User: The target is an aldehyde-activating protein from Hyphomonadaceae.

Target sequence: MAKGQCLCGALSFEVEGDPLWSAICHCESCRRATSSPFTAFVGFSRDSVRWTGDTPASYAHSEKAERLFCKKCGSQIAYMSNSRTDQIDLYTASFEDPNAFAPTKTAFREEALSFIHAIPNLPDWN

Starting antibody Fv, with heavy (HC) and light (LC) chains each numbered sequentially: VH: EVQLVQSGAEVKKPGESLKISCKGSGYGLGYLRIGWVRQMPGKGLEWMGLIVLSNSNTEYSPSFQGQVTISADKSITTAYLQWSSLKASDTAMYYCARLADPDEPGTISWGQGTLVTVSS VL: DIVMTQTPLSSPVTLGQPASISCRSSQSLLSFFLGNRLSWLQQRPGQPPRLLIYEISFRFSGVPDRFSGSGAGTDFTLKISRVEAEDVGVYYCMQSLNIHYTFGGGTKVEIK

Modelled complex:
């Protein structure tokens, strides 16, 4: 069993079983939705996830999918597509131990920001 | 709704250069990935490659790598397909296509086509 | 490259009768991240292709319900329950699992 939460802790979740997949997404939609240079997702069966605490709020950019978030703090928590009705994509960074879910695939690499390749060699601010 | 409008038909001679265009308009322009597809007379569809308008990244099908240039001008939401030296075998219909974002229903939507005729 | 093999090459059909088109891919088109990456296109005479079915079985907006898709893994089928005159044209399956899209060879549907 793994656990995760939003920034403020009002929305939290528990998952049972093994993930279906783990991936980095470079698509522009995911970047805009999170204001981040890329995102990481872990896919689970919808039956594996139990919401603890507040009920997630939902935003649908189109009829295809919705993004779930904490109504109090705005943290993005999940993505659900009507193309994969048995799955829920949880943002990896929302887990208590995100390193347990290291990505094994990447999606939409052609949309990646060019500076991603420079990250390992950027000098530290401190 | 995004619509794609391609430039008009072209009649060229072997050895001439050519640049055809595909302009996007309408709602939902923020995620434009534009693919190019060739259809030779009486034949099926062949994927040539794509461009991501937001960053100009291109990906070419191996069969077309080095044979054409795909480019874009994101300020006018336009993608281009370009030959430096046309051959008679380049005679075909060329379609651009918008590739759907993962948040959108569907997969692909098509421009009206640009007929390119190369003859001596 | 993923090879898409389409049968039959030609499907002459009596008006009002069903038509069935098969497509086989050289590998599974299932992406747990992106869903099933199989689409069906229609190209009427003199027109650009248009999307009919995406992700094996979802009808695109404006597509009549006489069109249906089915399949799994590597074997896919497009069915037209009752062929109408406007359905004449060439039908293509298409994979979008990877960035190098590939198409079946096409199936010409015509009224006999």
């Amino acid at each position: 069993m793994a656990k995760g939460q939003c920034l403020c802790g009002a929305l939290s979740f528990e998952v049972e079983g093994d993930p279906l997949w783990s991936a980095i997404c470079h698509c522009e939609s995911c970047r805009r939705a999170t204001s981040s240079p890329f995102t990481a997702f872990v896919g689970f069966s919808r039956d594996s996830v139990r919401w603890t605490g507040d009920t997630p709020a939902s935003y649908a950019h189109s009829e295809k999918a919705e993004r779930l978030f904490c109504k109090k703090c705005g943290s993005q928590i999940a993505y659900m597509s009507n193309s994969r009705t048995d799955q829920i994509d949880l943002y990896t960074a929302s887990f208590e131990d995100p390193n347990a879910f290291a990505p094994t695939k990447t999606a939409f690499r052609e949309e990646a920001l060019s500076f991603i390749h420079a990250i390992p060699n950027l000098p530290d601010w401190n | 709704e995004v619509q794609l409008v391609q430039s008009g038909a072209e009649v060229k001679k072997p050895g001439e250069s050519l640049k055809i265009s595909c302009k996007g308009s309408g709602y939902g322009l923020g995620y434009l990935r534009i693919g190019w597809v060739r259809q030779m007379p009486g034949k099926g569809l062949e994927w040539m490659g794509l461009i991501v308008l937001s960053n100009s990244n291109t990906e070419y099908s191996p069969s077309f790598q080095g044979q054409v240039t795909i480019s874009a001008d994101k300020s006018i939401t336009t993608a281009y397909l370009q030959w430096s030296s046309l051959k008679a075998s380049d005679t075909a219909m060329y379609y651009c296509a918008r590739l759907a974002d993962p948040d959108e229903p569907g997969t692909i939507s098509w421009g009206q086509g640009t007929l390119v005729t190369v003859s001596s | 490259d993923i090879v898409m093999t389409q049968t039959p090459l030609s499907s002459p059909v009596t008006l009002g009768q069903p038509a069935s088109i098969s497509c086989r891919s050289s590998q599974s088109l299932l992406s747990f991240f992106l869903g099933n990456r199989l689409s069906w296109l229609q190209q009427r005479p003199g027109q650009p292709p248009r999307l009919l079915i995406y992700e094996i079985s979802f009808r695109f907006s404006g597509v009549p319900d006489r069109f249906s898709g089915s399949g799994a893994g590597t074997d896919f089928t497009l069915k037209i329950s009752r062929v109408e005159a406007e359905d004449v044209g060439v039908y293509y399956c298409m994979q979008s699992l990877n960035i190098h899209y590939t198409f079946g060879g096409g199936t010409k549907v015509e009224i006999k």

Model: Every structure and binding outcome here is predicted, not measured.

User: Would HC Leu53→Ile hurt binding?

Model: HC Leu53, in CDR-H2, has no lasting target contact. No real effect is predicted, so the starting design remains the template, the best so far. Isoleucine also stays clear of the target.

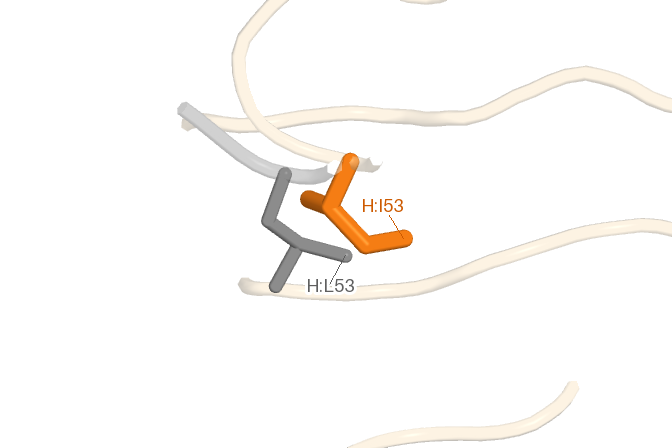
HC Leu53→Ile, with the old side chain gray and the new orange; target residues, blue in close-ups, are too distant to appear here. These views use one predicted model apiece and draw its polar contacts as dashes; the text counts only contacts that most of the models share.

User: Where does HC Asp103→Val land relative to the template?

Model: This CDR-H3 aspartate forms a salt bridge with target Arg67 and hydrogen bonds with Tyr79 and, through its backbone, Ser62. The variant is predicted to land below the template. Valine rests against target His61 and Tyr79 but loses those bonds, suggesting that nonpolar contact cannot replace them.

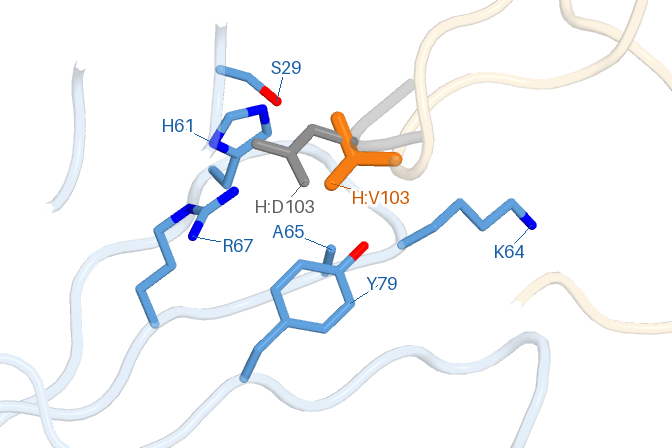
HC Asp103→Val beside target His61, Arg67 and Tyr79.

User: Is binding increased, decreased or unchanged by HC Asp103→Ser + LC Ile99→Val?

Model: HC Asp103 makes those same bonds, and LC Ile99 in CDR-L3 leans on target Glu110. Predicted binding decreases. Serine keeps the backbone bond to target Ser62 but loses Arg67 and Tyr79, while valine only grazes Glu110. The missing salt bridge is again a plausible cause, though either mutation could contribute.

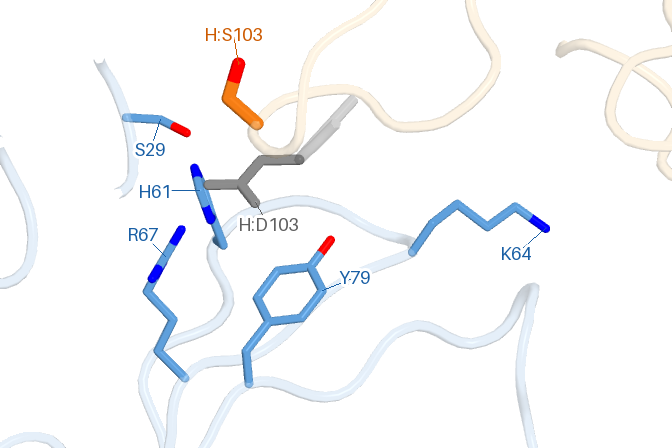
HC Asp103→Ser near target His61, Arg67 and Tyr79.

User: Could HC Gly30→Thr + LC Phe60→Asp give a tighter hold?

Model: HC Gly30 in CDR-H1 brushes target Glu28, and LC Phe60 in CDR-L2 has no stable contact. Yes, a tighter hold is predicted, and both mutations enter the template. Threonine skims target Glu28 and Arg32, while aspartate forms a salt bridge with Lys64. That charge pair may explain the gain, but this step does not isolate it.

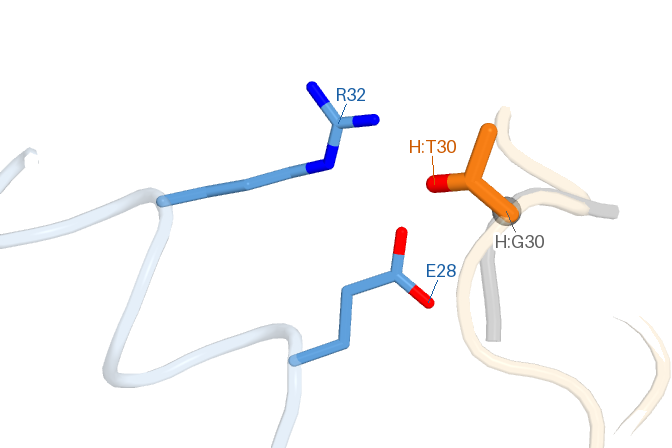
HC Gly30→Thr with target Glu28 and Arg32.

User: Would HC Asn55→Lys + LC Phe32→Lys weaken binding?

Model: HC Asn55 in CDR-H2 hydrogen-bonds to the backbone of target Glu110. LC Phe32 in CDR-L1 lies against target Trp21, its backbone bonding to Trp21 and Gln87. Yes, the pair is predicted to hurt. LC Lys32 preserves those contacts, whereas HC Lys55 trades its bond for contact with target Leu113, making it the likelier cause.

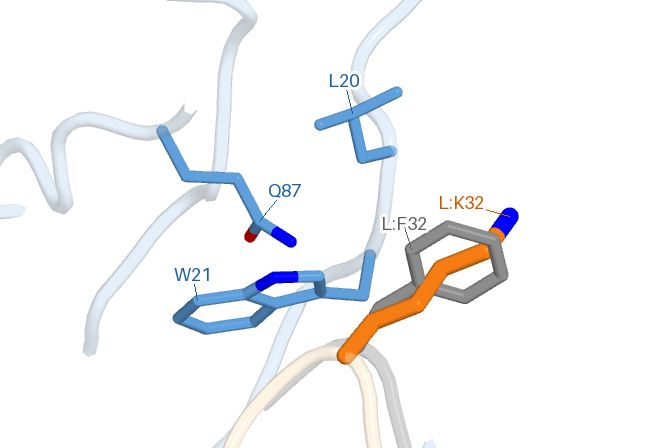
LC Phe32→Lys beside target Leu20, Trp21 and Gln87.

User: How does LC Arg37→Gln compare with the template?

Model: This CDR-L1 arginine has no persistent target contact. The variant is predicted to come out above the template and replaces it. Glutamine finds no partner on the target either, so the contacts do not explain the gain.

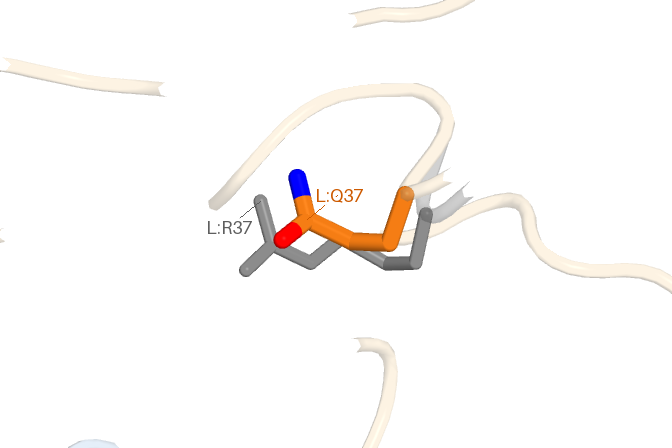
LC Arg37→Gln, with no target residue near enough to show.

User: Classify the effect of HC Val52→Thr on binding.

Model: HC Val52 in CDR-H2 sits against target Glu110 and Glu111. Predicted binding is decreased. Threonine hardly reaches either, and HC Asn55 loses its bond to the target backbone. Since valine and threonine are similar in size, a nonpolar surface probably fits better here.

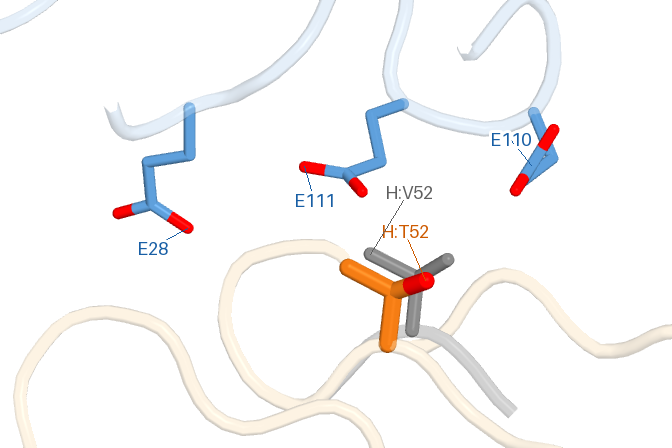
HC Val52→Thr near target Glu28, Glu110 and Glu111.

User: Could HC Asn55→Ser tighten the grip?

Model: The asparagine bonds to the backbone of target Glu110. No, a looser grip is expected. Serine only brushes that residue and is probably too short to make the bond. Lysine lost it too, which supports its importance.

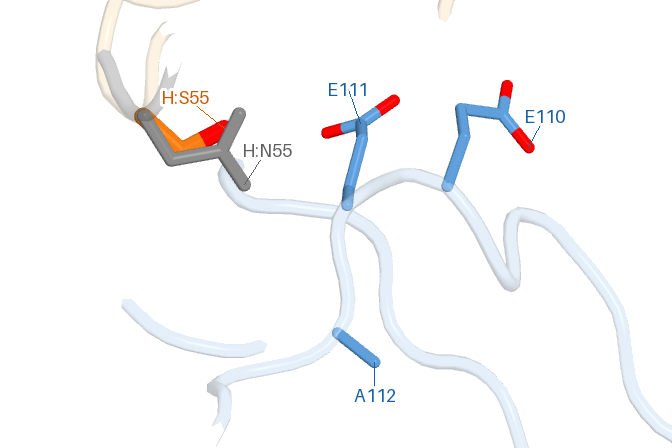
HC Asn55→Ser with target Glu110, Glu111 and Ala112.

User: Would HC Ser54→Lys + LC Tyr54→Arg do harm?

Model: HC Ser54 in CDR-H2 hydrogen-bonds to target Glu28, and LC Tyr54 in the framework rests on target Lys64. Yes, binding is predicted to suffer. The new lysine pairs with target Glu28 but approaches positively charged Arg32, while the new arginine leaves target Lys64 to bond with Asn82. Repulsion or lost packing could be responsible.

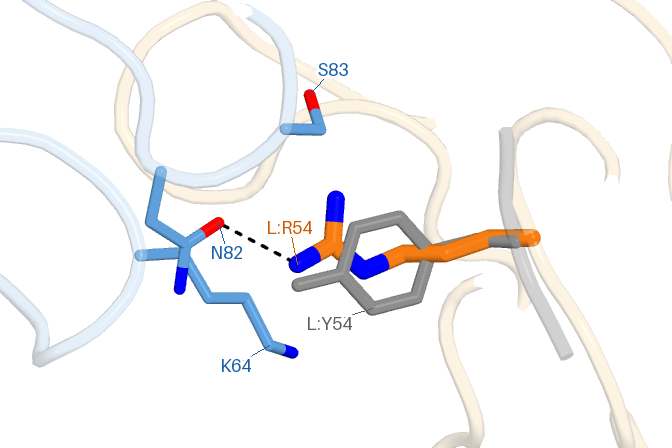
LC Tyr54→Arg beside target Lys64, Asn82 and Ser83.

User: Where does HC Asp101→Gly land?

Model: In the template, this CDR-H3 aspartate just grazes target Ser29. The prediction puts the variant below the template. Glycine has no lasting contact, and LC Glu55 stops resting on target Ser83. These losses seem small, so added loop flexibility may contribute.

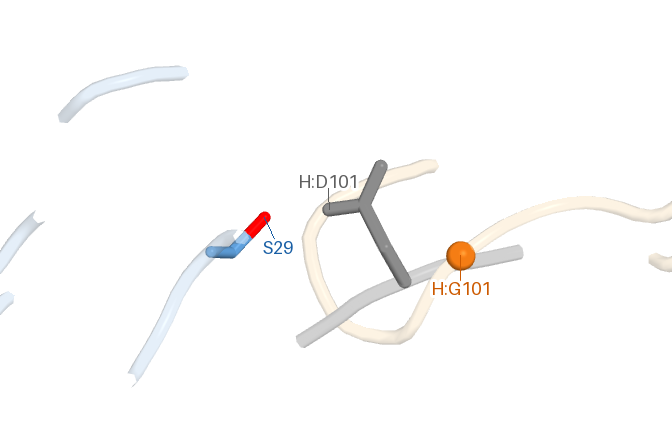
HC Asp101→Gly near target Ser29.

User: Does LC Ile99→Ala increase binding, decrease it or leave it unchanged?

Model: The isoleucine now only skims target Glu110. Predicted binding is unchanged, and the template stays. Alanine makes the same glancing contact, suggesting that bulk here adds little.

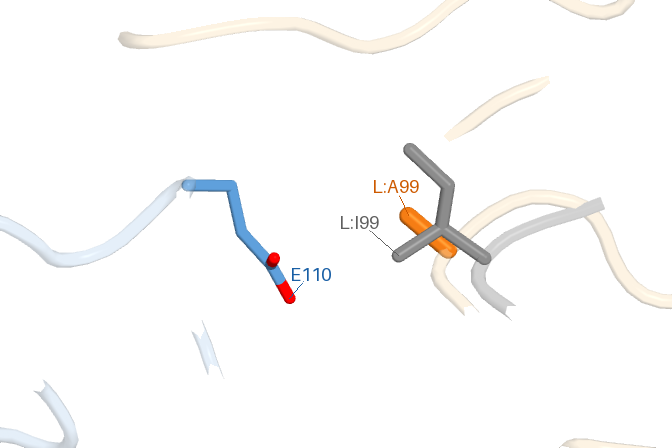
LC Ile99→Ala beside target Glu110.

User: Could HC Glu104→Lys + LC Asp60→Trp strengthen the hold?

Model: HC Glu104 in CDR-H3 touches target Ser62, and LC Asp60 pairs with target Lys64. No, a far looser hold is predicted. Tryptophan loses the salt bridge and gains no contact, while lysine barely meets target His61 and Ser62. Removing two acids and adding a positive charge probably suits the region around target Lys64 poorly, though the two effects cannot be separated.

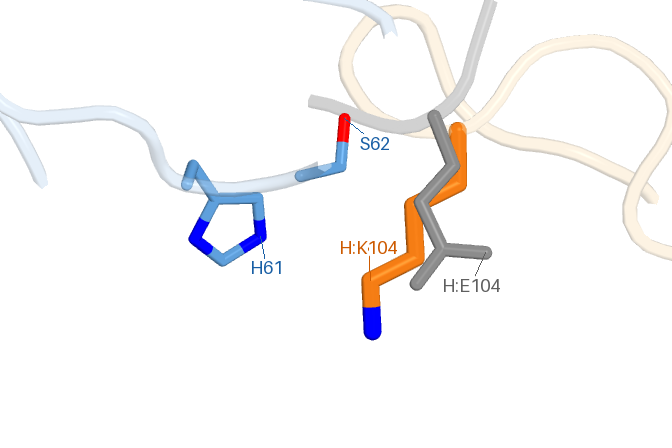
HC Glu104→Lys with target His61 and Ser62.

User: Would HC Arg33→Tyr hurt how the antibody sticks?

Model: This CDR-H1 arginine forms salt bridges with target Glu110 and Glu111 and lies against Phe108. Yes, it is predicted to hurt badly. Tyrosine hydrogen-bonds to both glutamates but loses the Phe108 contact and offers no charge, which this acidic patch apparently needs.

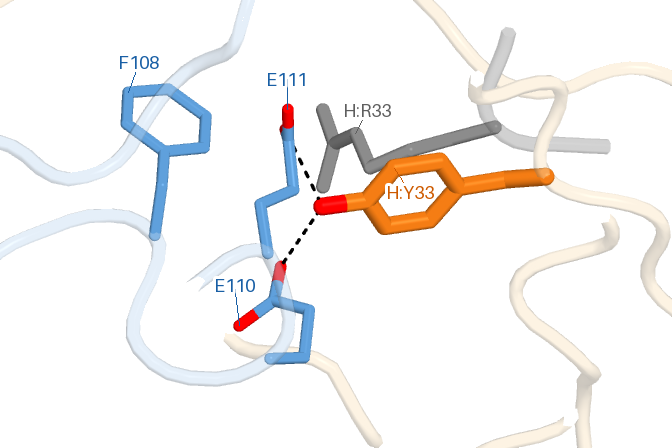
HC Arg33→Tyr near target Phe108, Glu110 and Glu111.

User: Where does HC Pro102→Leu + LC Leu34→Thr stand against the template?

Model: HC Pro102 in CDR-H3 nestles among target Cys27, Cys30, Tyr79 and Phe108, the last also touched by LC Leu34 in CDR-L1. The variant is predicted to be on par and is not carried forward. Leucine keeps target Cys27 and Tyr79, including a backbone bond to the latter, and threonine keeps Phe108. That may suffice, or the mutations may offset each other.

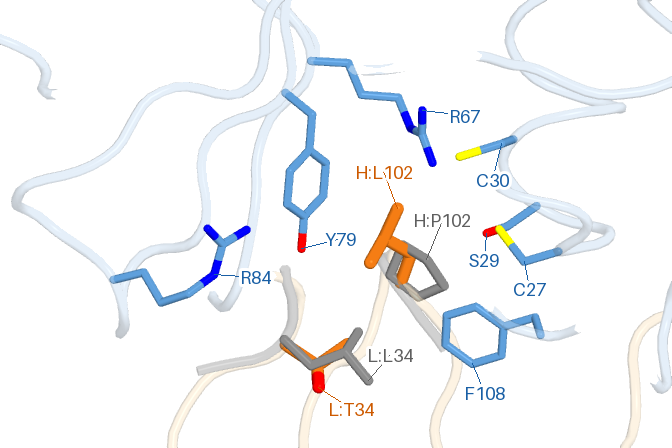
HC Pro102→Leu + LC Leu34→Thr among target Cys27, Cys30, Tyr79 and Phe108.

User: How would you classify HC Asp101→Thr?

Model: The aspartate lightly touches target Ser29. Computed binding is unchanged, so the template stands. Threonine keeps that light contact. Taken with the glycine step, this suggests that having a side chain matters more here than having a charge.

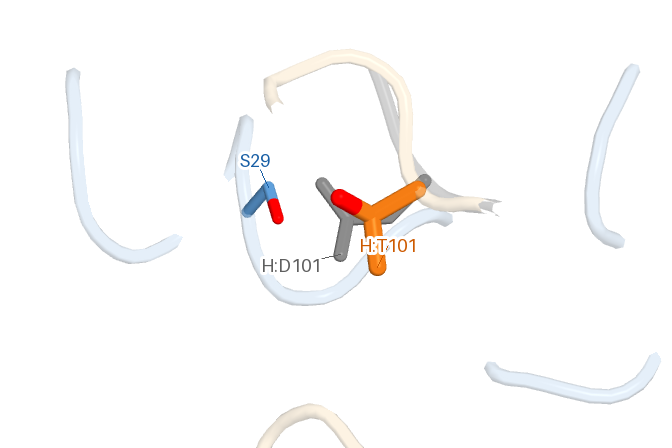
HC Asp101→Thr beside target Ser29.

User: Could HC Leu50→Val + LC Phe33→Ser make the hold tighter?

Model: HC Leu50 in CDR-H2 has no steady partner on the target, while LC Phe33 in CDR-L1 fits against target Trp21, Cys25, Phe41 and Ala107. No, the modelled hold is looser. Valine stays out of contact, and serine keeps only target Trp21 and a backbone bond to Arg84. Lost hydrophobic packing is the likely cause, although neither mutation is tested alone.

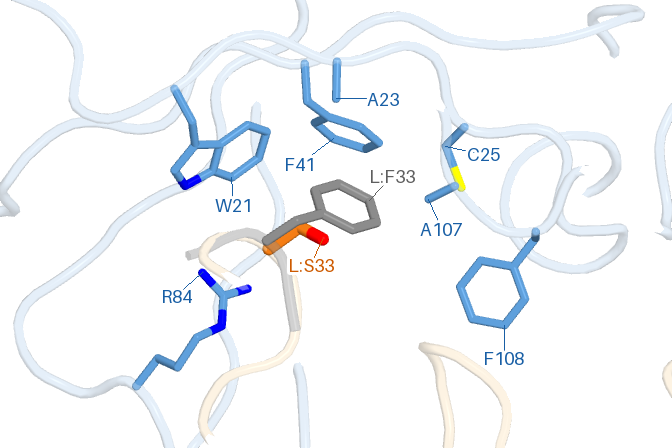
LC Phe33→Ser among target Trp21, Cys25, Phe41 and Ala107.

User: Would HC Pro102→Phe hurt binding?

Model: The proline contacts target Cys27, Cys30, Tyr79 and Phe108. No, the mutation is predicted to help, and it joins the template. Phenylalanine keeps those contacts and the backbone bond to target Tyr79, and also reaches Phe41. Its ring probably fills this hydrophobic pocket better than proline or leucine does.

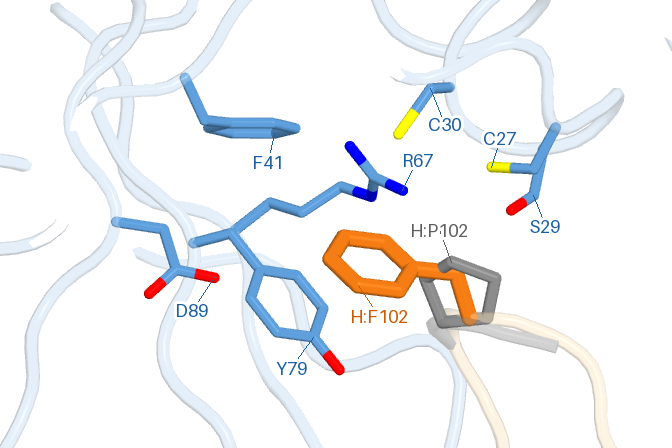
HC Pro102→Phe among target Cys27, Cys30, Phe41 and Tyr79.

User: Which design is best overall?

Model: It carries HC Gly30→Thr + HC Pro102→Phe + LC Arg37→Gln + LC Phe60→Asp. It is predicted to bind far better than the start, with moderate confidence in the modelled interface.

Final sequence: VH: EVQLVQSGAEVKKPGESLKISCKGSGYGLTYLRIGWVRQMPGKGLEWMGLIVLSNSNTEYSPSFQGQVTISADKSITTAYLQWSSLKASDTAMYYCARLADFDEPGTISWGQGTLVTVSS VL: DIVMTQTPLSSPVTLGQPASISCRSSQSLLSFFLGNQLSWLQQRPGQPPRLLIYEISFRDSGVPDRFSGSGAGTDFTLKISRVEAEDVGVYYCMQSLNIHYTFGGGTKVEIK

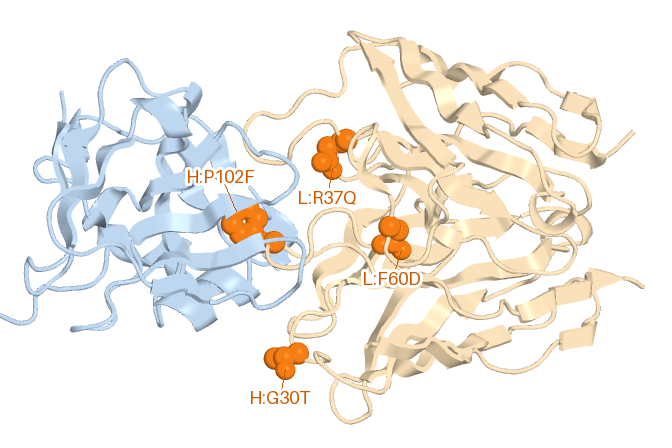
The whole final complex, with the target pale blue, the binder pale orange and the changed side chains as orange spheres.

User: What does this target want from a binder?

Model: The predictions favor aromatic rings at HC 102 and probably LC 33, covering the hydrophobic surface around target Phe41. They also favor complementary charges: HC Arg33 for target Glu110 and Glu111, HC Asp103 for target Arg67, and probably LC Asp60 for target Lys64. Beside target Glu110, they prefer nonpolar HC Val52 and the hydrogen-bonding amide of HC Asn55. Glutamine is favored over arginine at LC 37, for no evident reason.

They argue against breaking those salt bridges, putting glycine at HC 101 and, less certainly, shrinking LC Phe33 or placing positive charge near target Arg32. HC 53 and LC 99 appear more forgiving.